Designing an antibody against a RelE/StbE toxin

A tryptophan followed by two prolines sits in a loop near the C-terminus of our target, a RelE/StbE family mRNA interferase toxin from a type II toxin-antitoxin system in Pseudomonadota. The site also takes in a helix and nearby strands.

The target sequence: MKLIWARPSAADRRAIRDYIAQENPAAALALDELFSEKALLLTKHPGIGRPGRIVGTRELVIQRNYILIYRVIGGVVRVLGLVHAARQWPPTP

The starting antibody Fv: VH: QVQLVQSGAEVKKPGSSVKVSCKASGYTFTKAWINWVRQAPGQGLEYLGIIEPEKGKTNYNEKFKGRVTITADKSTSTAYMELSSLRSEDTAVYYCARLRHIPRFPPLGFSVWGQGTMVTVSS VL: DVVMTQSPLSLPVTLGQPASISCRSSQSLVRGKGDSDLYWFQQRPGQSPRRLIYQVSDRSSGVPDRFSGSGSGTDFTLKISRVEAEDVGVYYCMQTTKGPPTFGQGTKLEIK

The two are predicted to dock like this:
Amino acid sequence: MKLIWARPSAADRRAIRDYIAQENPAAALALDELFSEKALLLTKHPGIGRPGRIVGTRELVIQRNYILIYRVIGGVVRVLGLVHAARQWPPTP
Amino acid sequence: QVQLVQSGAEVKKPGSSVKVSCKASGYTFTKAWINWVRQAPGQGLEYLGIIEPEKGKTNYNEKFKGRVTITADKSTSTAYMELSSLRSEDTAVYYCARLRHIPRFPPLGFSVWGQGTMVTVSS
Amino acid sequence: DVVMTQSPLSLPVTLGQPASISCRSSQSLVRGKGDSDLYWFQQRPGQSPRRLIYQVSDRSSGVPDRFSGSGSGTDFTLKISRVEAEDVGVYYCMQTTKGPPTFGQGTKLEIK
């Protein structure tokens, strides 16, 4: 299968890398490598994610409470987004 | 360089109020939350509360609810913590601490602390 | 609120020897497949707290690799592989996973 990072998901990935790098550049690189590894895993096992909140999408929960949002169409795994799961604290405004 | 600079030491009488300031620099003030923590002499750390500076939303430790008020002034990049009805047990060093938090990103913080403000409550 | 319990509260250590500090939470800090939001701070005499570890095991920038954090669920550990004189101070764990942040009581590390 072929792997494509849609433009919004590539932007998510870059934004997360920049955000973590302000704390620890090495940790940011390691986390970005983990995202790449997990996305590539979907090309071999596209069904390991759960059904997504949006019809037609799937979600892979990965280490550090990140979620890859993806879909599979015509032998292509397309990553649509990359987000950190919501937390109980701090409260949302 | 990211920095939090607090107001100077205060001596207060029981029943009065104190307002401690925490001036932020080296980052966009509204891109991070400010926490307040205190430490009584020879004691551990105790959490007071947090403010989101863009909207002014707060969350307080239940123990202090009704006595603590946390505010932020975007124009001066300064957070404030006010503690009312002071008792001798409120004698402590008061700290502010930064928490980076943007929706969809993990909260990362408590790496930047103010220098502390000693508040002494005595008769 | 989650109660964090540290052990020991006083830790005399011979210079150059390892040290280990335990932190136990009253509730599980498990959250999905991610690490707990569990911190370790060092407070040297007369100074503000310094963050050593965040997310259980991630070292802050500038923290020596002789400091390591580990654990899951309710049991967490800070280890110092070889204690140096500059390590004297009080160490605190803190959680933010479940509701408001809560601290352990502190562990005073001293050179004997």

Numbering runs sequentially along each chain, and residues without a heavy-chain or light-chain label belong to the target. Initially, both antibody chains surround W89, the heavy-chain CDR-H3 loop lies against Y19 on the helix, and light-chain aspartates pair with R64 and R87.

Each variant is built on the best design so far, called the baseline, and compared with it. However plausible they look, all structures and binding effects here are computed predictions, not measurements.

1. Are heavy-chain N35Y and I50W together predicted to help or hurt? They hurt. In the baseline, the CDR-H2 isoleucine rests against W89 and the CDR-H1 asparagine only grazes it. Two large rings may crowd that space, but the variant has no reliable modelled position to confirm this.

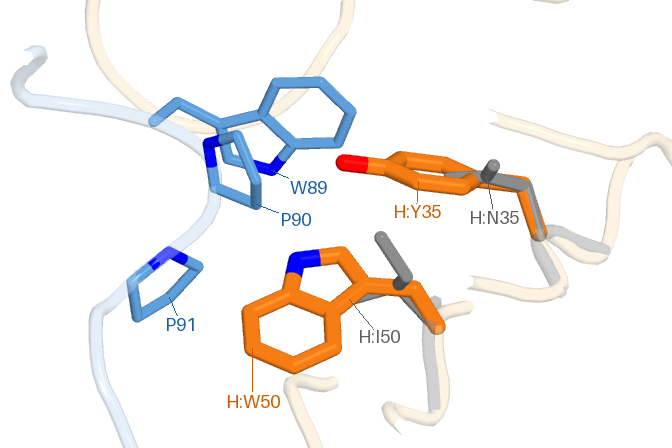
Heavy-chain N35Y and I50W laid onto the baseline pose near W89, P90 and P91, with old side chains gray, new ones orange and target residues blue. Each close-up shows one of several predicted models, with close polar atoms joined by dashes; some don't hold up in repeat predictions, and the text doesn't count them.

2. Relative to the baseline, is the heavy-chain H101Y variant modelled as a tighter or a looser binder? Neither, so histidine stays. Both rings lie against P90 from this CDR-H3 position, suggesting that tyrosine simply does the same job.

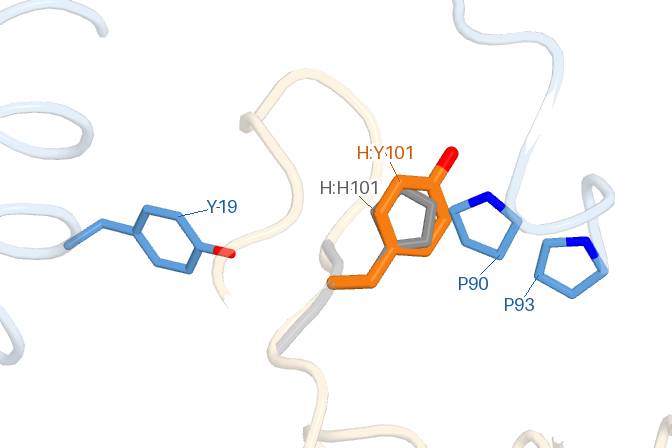
Heavy-chain H101Y with target Y19, P90 and P93.

3. Which is expected to bind more tightly, the baseline or a variant with heavy-chain F105Y and F110Y? The baseline. Each replacement adds a hydroxyl in CDR-H3. The first keeps its contacts with A15, I16 and Y19, while the second nearly loses W89. A polar group may be unwelcome beside the tryptophan, though other contacts shift too and neither replacement is tested alone.

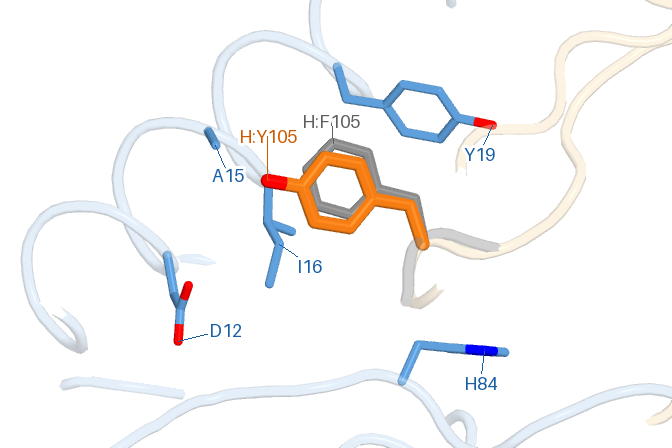
Heavy-chain F105Y with target A15, I16 and Y19.

4. Say we put heavy-chain I50W and L99M into the binder: is the prediction a gain, a loss or no real change? A large loss. Both original side chains touch W89, and the CDR-H3 leucine also meets P90. The new arrangement is uncertain, but a bulky ring and a flexible methionine may fit this loop less well than compact, branched side chains.

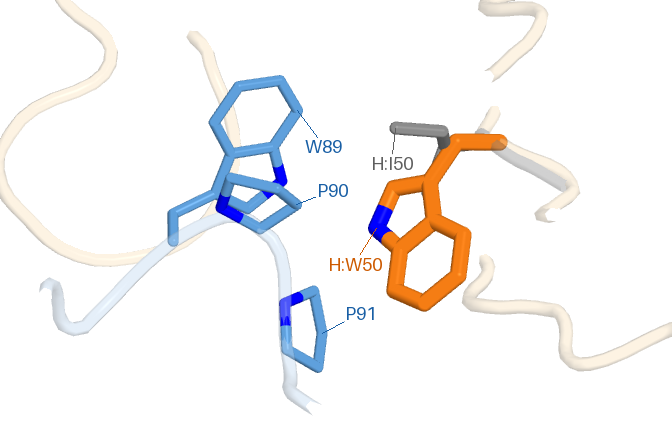
Heavy-chain I50W laid onto the baseline pose beside W89, P90 and P91.

5. Does heavy-chain F110L help or hurt predicted binding? It hurts. The phenylalanine sits against W89, and where the leucine would settle is unclear. Since leucine is also hydrophobic, the result suggests that the size or flat face of the ring matters.

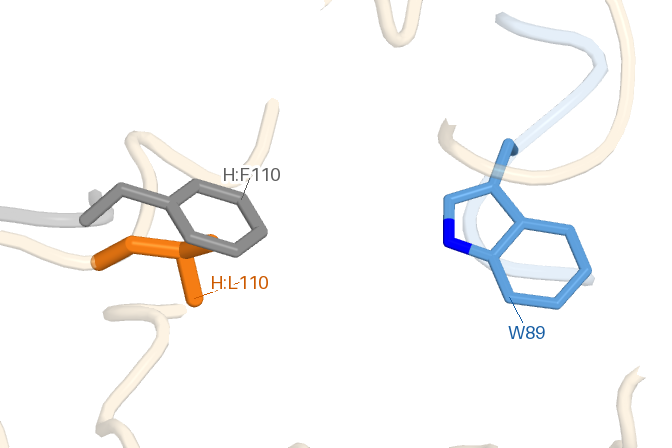
Heavy-chain F110L beside target W89.

6. With heavy-chain R100V and P106L, should we expect a tighter or a looser binder? Much looser. In the baseline's CDR-H3, the arginine hydrogen-bonds to Y19 and Q22 and forms a salt bridge with E23, while the proline nestles among Y19, Y66 and H84. Valine cannot supply those polar side-chain contacts, and losing proline may relax the loop. Without a dependable structure, either remains a possible cause.

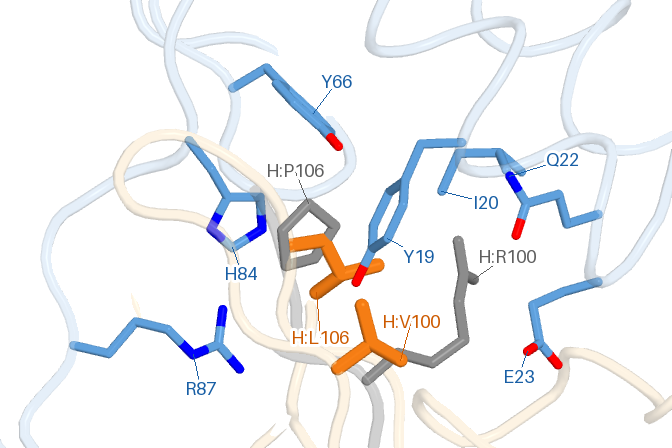
Heavy-chain R100V and P106L with target Y19, Q22, E23, Y66 and H84.

7. Compare the baseline with a variant carrying heavy-chain P106Y and light-chain K33F: which is computed to bind more tightly? The baseline. The same proline gives way to a large ring, as does a CDR-L1 lysine lying along V61 and I62. The proline's niche may be too small for tyrosine, but the variant cannot be placed with confidence.

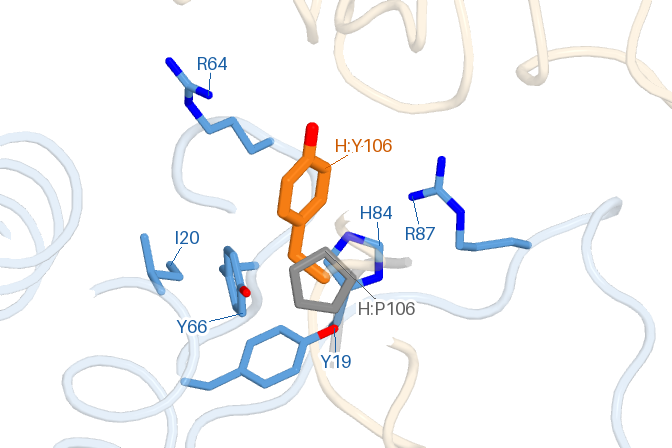
Heavy-chain P106Y with target Y19, I20, Y66 and H84.

8. Suppose we introduce light-chain G34W: gain, loss or no real change in predicted binding? No real change, and glycine stays. Its backbone hydrogen bond from CDR-L1 to N65 is traded for tryptophan packing against V61. There appears to be room for a ring, with the exchange roughly breaking even.

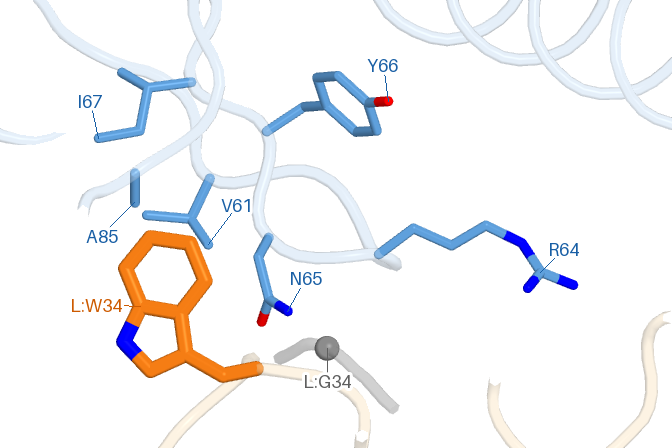
Light-chain G34W with target V61, N65, I67 and A85.

9. Do heavy-chain F105Q and light-chain K33D help or hurt modelled binding? Neither, so they are not kept. Glutamine retains Y19 but gives up A15 and I16, and neighbouring heavy-chain R104 loses its backbone hydrogen bond to H84. Aspartate keeps V61, loses I62 and forms a salt bridge with R50. These gains and losses may cancel.

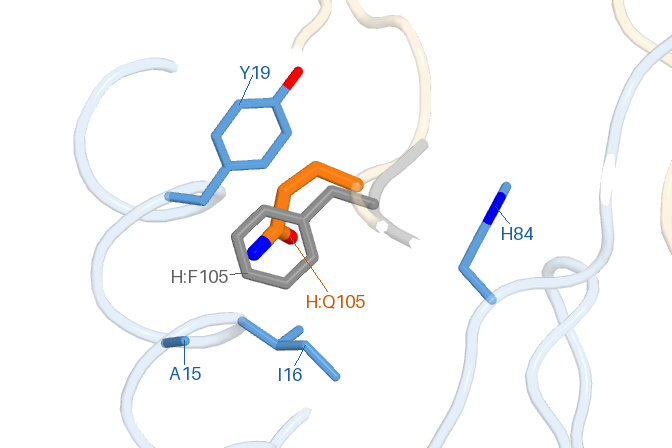
Heavy-chain F105Q with target A15, I16, Y19 and H84.

10. Is a variant with heavy-chain W33M and L108K predicted to bind more tightly or more loosely? Far more loosely. The CDR-H1 tryptophan covers P90 and P93 in the baseline, and the CDR-H3 leucine touches Y19 and E23. No trustworthy pose emerges, but methionine lacks the aromatic face that suits prolines, and partly burying a lysine could be costly even near E23.

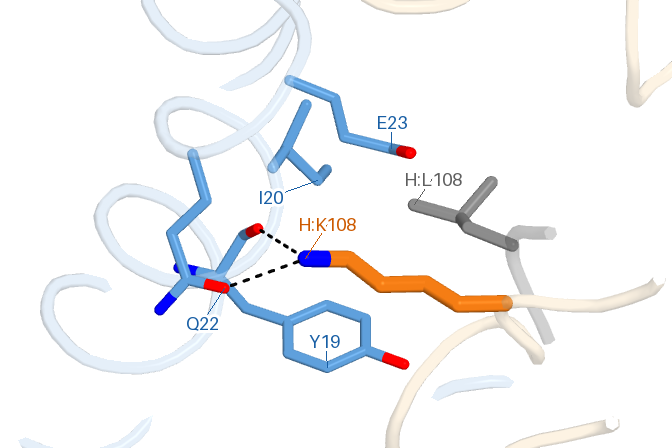
Heavy-chain L108K with target Y19, I20, Q22 and E23.

11. Which has the better computed affinity, the baseline or a variant with heavy-chain E52F and S111Y? The baseline. Its CDR-H2 glutamate lies against P93, and its CDR-H3 serine just brushes E23. Both replacements add bulk, but their placement is unresolved, so the contacts do not explain the loss.

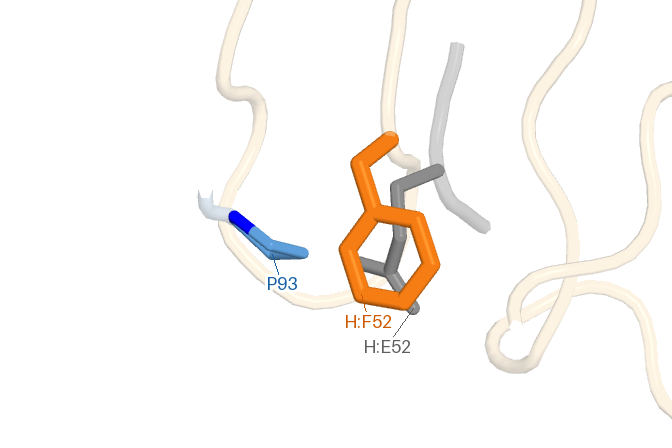
Heavy-chain E52F beside target P93.

12. Say we combine heavy-chain N59L with light-chain D35R: is a gain, a loss or no real change expected? A loss. The CDR-H2 asparagine touches P91, and the CDR-L1 aspartate forms a salt bridge with R64. Reversing that charge plausibly brings repulsion, although the variant's geometry is uncertain and the leucine may contribute.

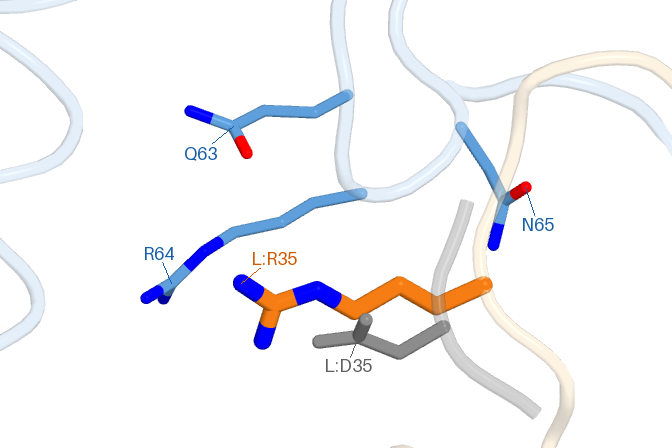
Light-chain D35R with target Q63, R64 and N65.

13. Are heavy-chain P107L and light-chain G34Y predicted to help or hurt? They help, and both enter the baseline. The CDR-H3 leucine keeps the proline's contacts with R87 and P90 and also reaches W89. The tyrosine exchanges glycine's backbone bond to N65 for packing against V61, N65, I67 and A85, plus a hydrogen bond to R50. Both seem to fill spare space, so neither can take sole credit.

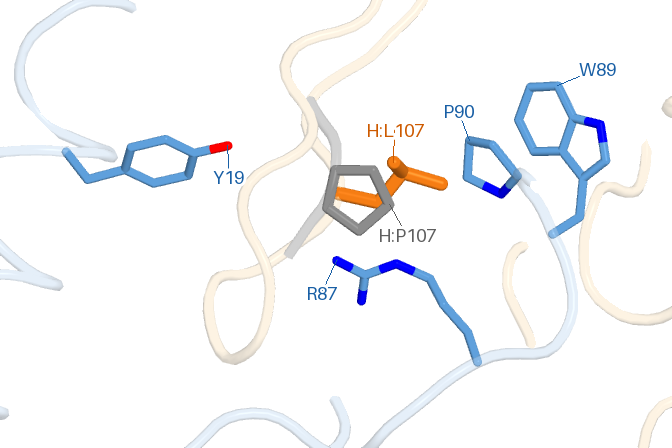
Heavy-chain P107L with target R87, W89 and P90.

14. Against this baseline, do heavy-chain F105Q and light-chain R31Y make a tighter or a looser modelled binder? Looser. Glutamine stays on Y19 and swaps A15 for I16, while heavy-chain R104 loses V83 and its backbone bond to H84. In CDR-L1, tyrosine lies against R87 and Q88 but drops the arginine's hydrogen bond to the A86 backbone. The lost bonds may outweigh the new contacts.

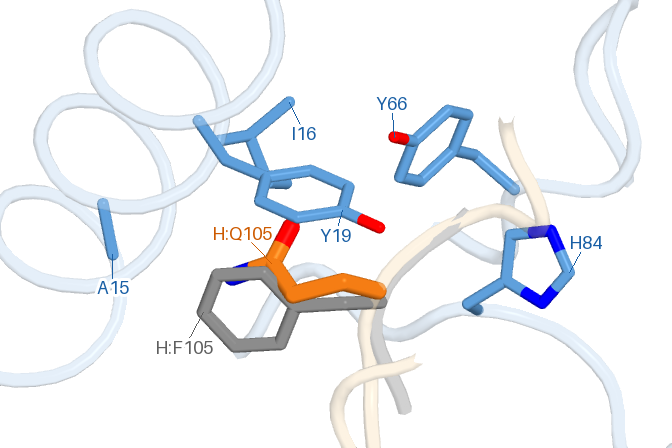
Heavy-chain F105Q with target A15, I16, Y19, Y66 and H84.

15. Set a variant with heavy-chain I50Y and K57V beside the baseline: which is expected to bind more tightly? The baseline. Tyrosine keeps the isoleucine's contact with W89 but loses P90, and the short valine misses P93, which lysine reaches. Heavy-chain N59 also lets go of P91, suggesting that CDR-H2 fits the proline-rich tail less well.

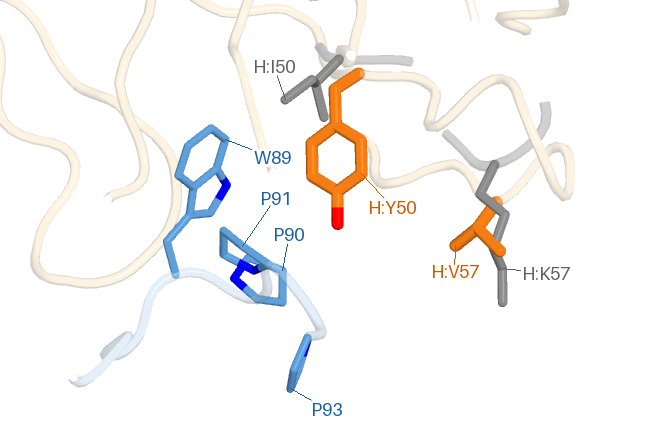
Heavy-chain I50Y and K57V with target W89, P90, P91 and P93.

16. Suppose we pair heavy-chain H101Y with light-chain R31Y: gain, loss or no real change in the prediction? A gain, and both are carried forward. The heavy-chain tyrosine keeps P90 and rests against R87, where histidine makes a hydrogen bond. The light-chain tyrosine extends the arginine's hold on A86 into packing and hydrogen bonds along N65 and A85 to R87. The first was neutral in variant 2 and the second belonged to losing variant 14, so their value may depend on the surrounding residues.

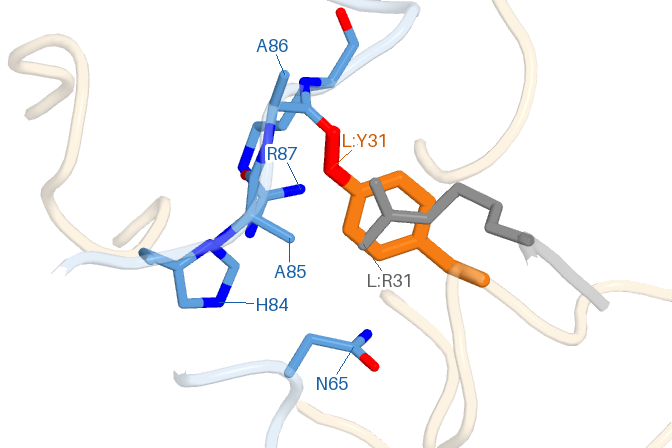
Light-chain R31Y with target N65, H84, A85, A86 and R87.

17. Does heavy-chain E52Y help or hurt computed binding? It helps, and joins the baseline. Glutamate by now hardly reaches P93, whereas tyrosine sits against it, and nearby heavy-chain residues add contacts with P91 and P93. An aromatic face against proline is a likely reason. Phenylalanine here was part of losing variant 11, but that had a second replacement and an earlier baseline.

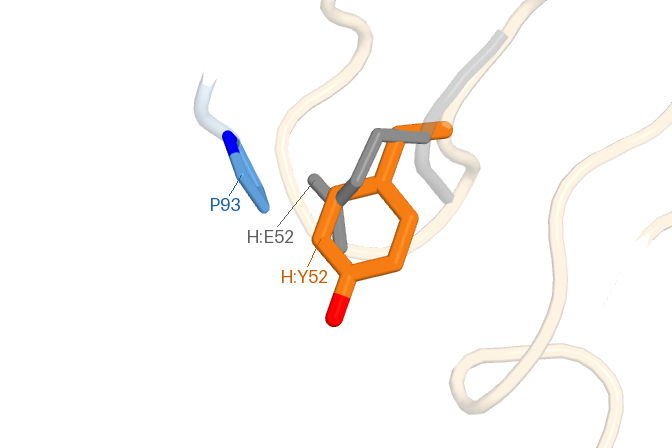
Heavy-chain E52Y beside target P93.

18. Is the light-chain D58R variant predicted to be a tighter or a looser binder? Far looser. The CDR-L2 aspartate's salt bridge with R64 disappears, and arginine instead leans on Q63 and hydrogen-bonds to its backbone. Heavy-chain R100 also loses its salt bridge with E23. The new contacts appear to be a poor substitute for matched charges.

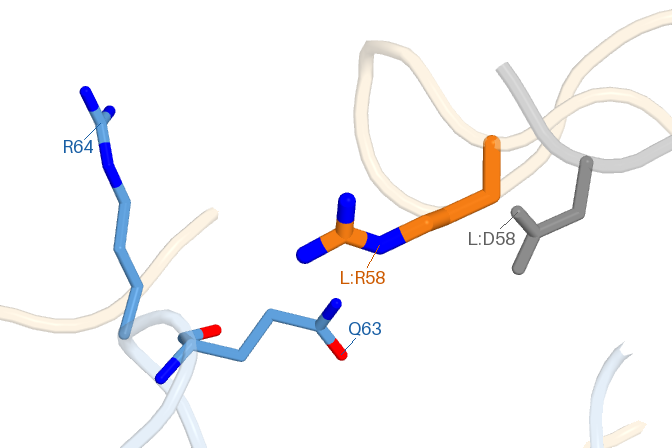
Light-chain D58R with target Q63 and R64.

The best design overall is variant 17, predicted to bind far better than the start. It carries heavy-chain E52Y, H101Y and P107L, and light-chain R31Y and G34Y.

Its sequence: VH: QVQLVQSGAEVKKPGSSVKVSCKASGYTFTKAWINWVRQAPGQGLEYLGIIYPEKGKTNYNEKFKGRVTITADKSTSTAYMELSSLRSEDTAVYYCARLRYIPRFPLLGFSVWGQGTMVTVSS VL: DVVMTQSPLSLPVTLGQPASISCRSSQSLVYGKYDSDLYWFQQRPGQSPRRLIYQVSDRSSGVPDRFSGSGSGTDFTLKISRVEAEDVGVYYCMQTTKGPPTFGQGTKLEIK

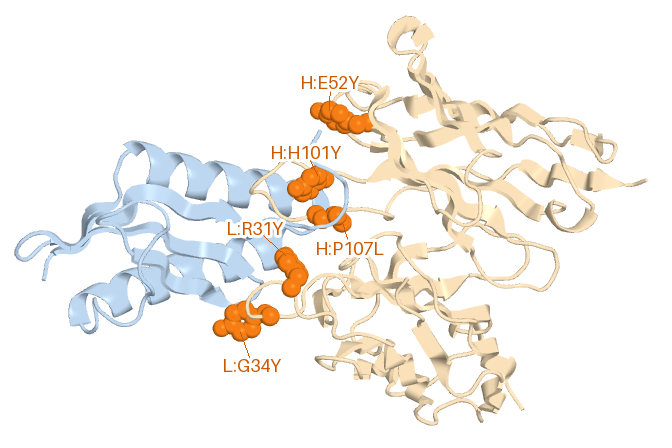
The final complex, with the target pale blue, the binder pale orange and side chains that differ from the start as orange spheres.

So what does this target want? Around W89, the predictions favor a close hydrophobic fit from heavy-chain I50, L99, L107 and F110, supported by light-chain T96 and P101. Along the tail's prolines, they favor aromatic faces at heavy-chain W33, Y52 and Y101, with heavy-chain K57 alongside. Near N65 they favor light-chain Y31 and Y34, which combine packing with hydrogen bonds, although each improved the design only in a paired replacement.

At the helix, the favored design keeps heavy-chain R100, F105, P106 and L108 around Y19. It also meets charges with their opposites: heavy-chain R100 and light-chain R51 face E23, light-chain D37 faces R87, and light-chain D58 faces R64.

The predictions argue most directly against a positive charge facing R64 and against shrinking heavy-chain F110 to leucine. With less certainty, because the evidence comes from paired replacements, they also discourage large rings at heavy-chain position 50 and giving up heavy-chain W33, R100, P106 or L108.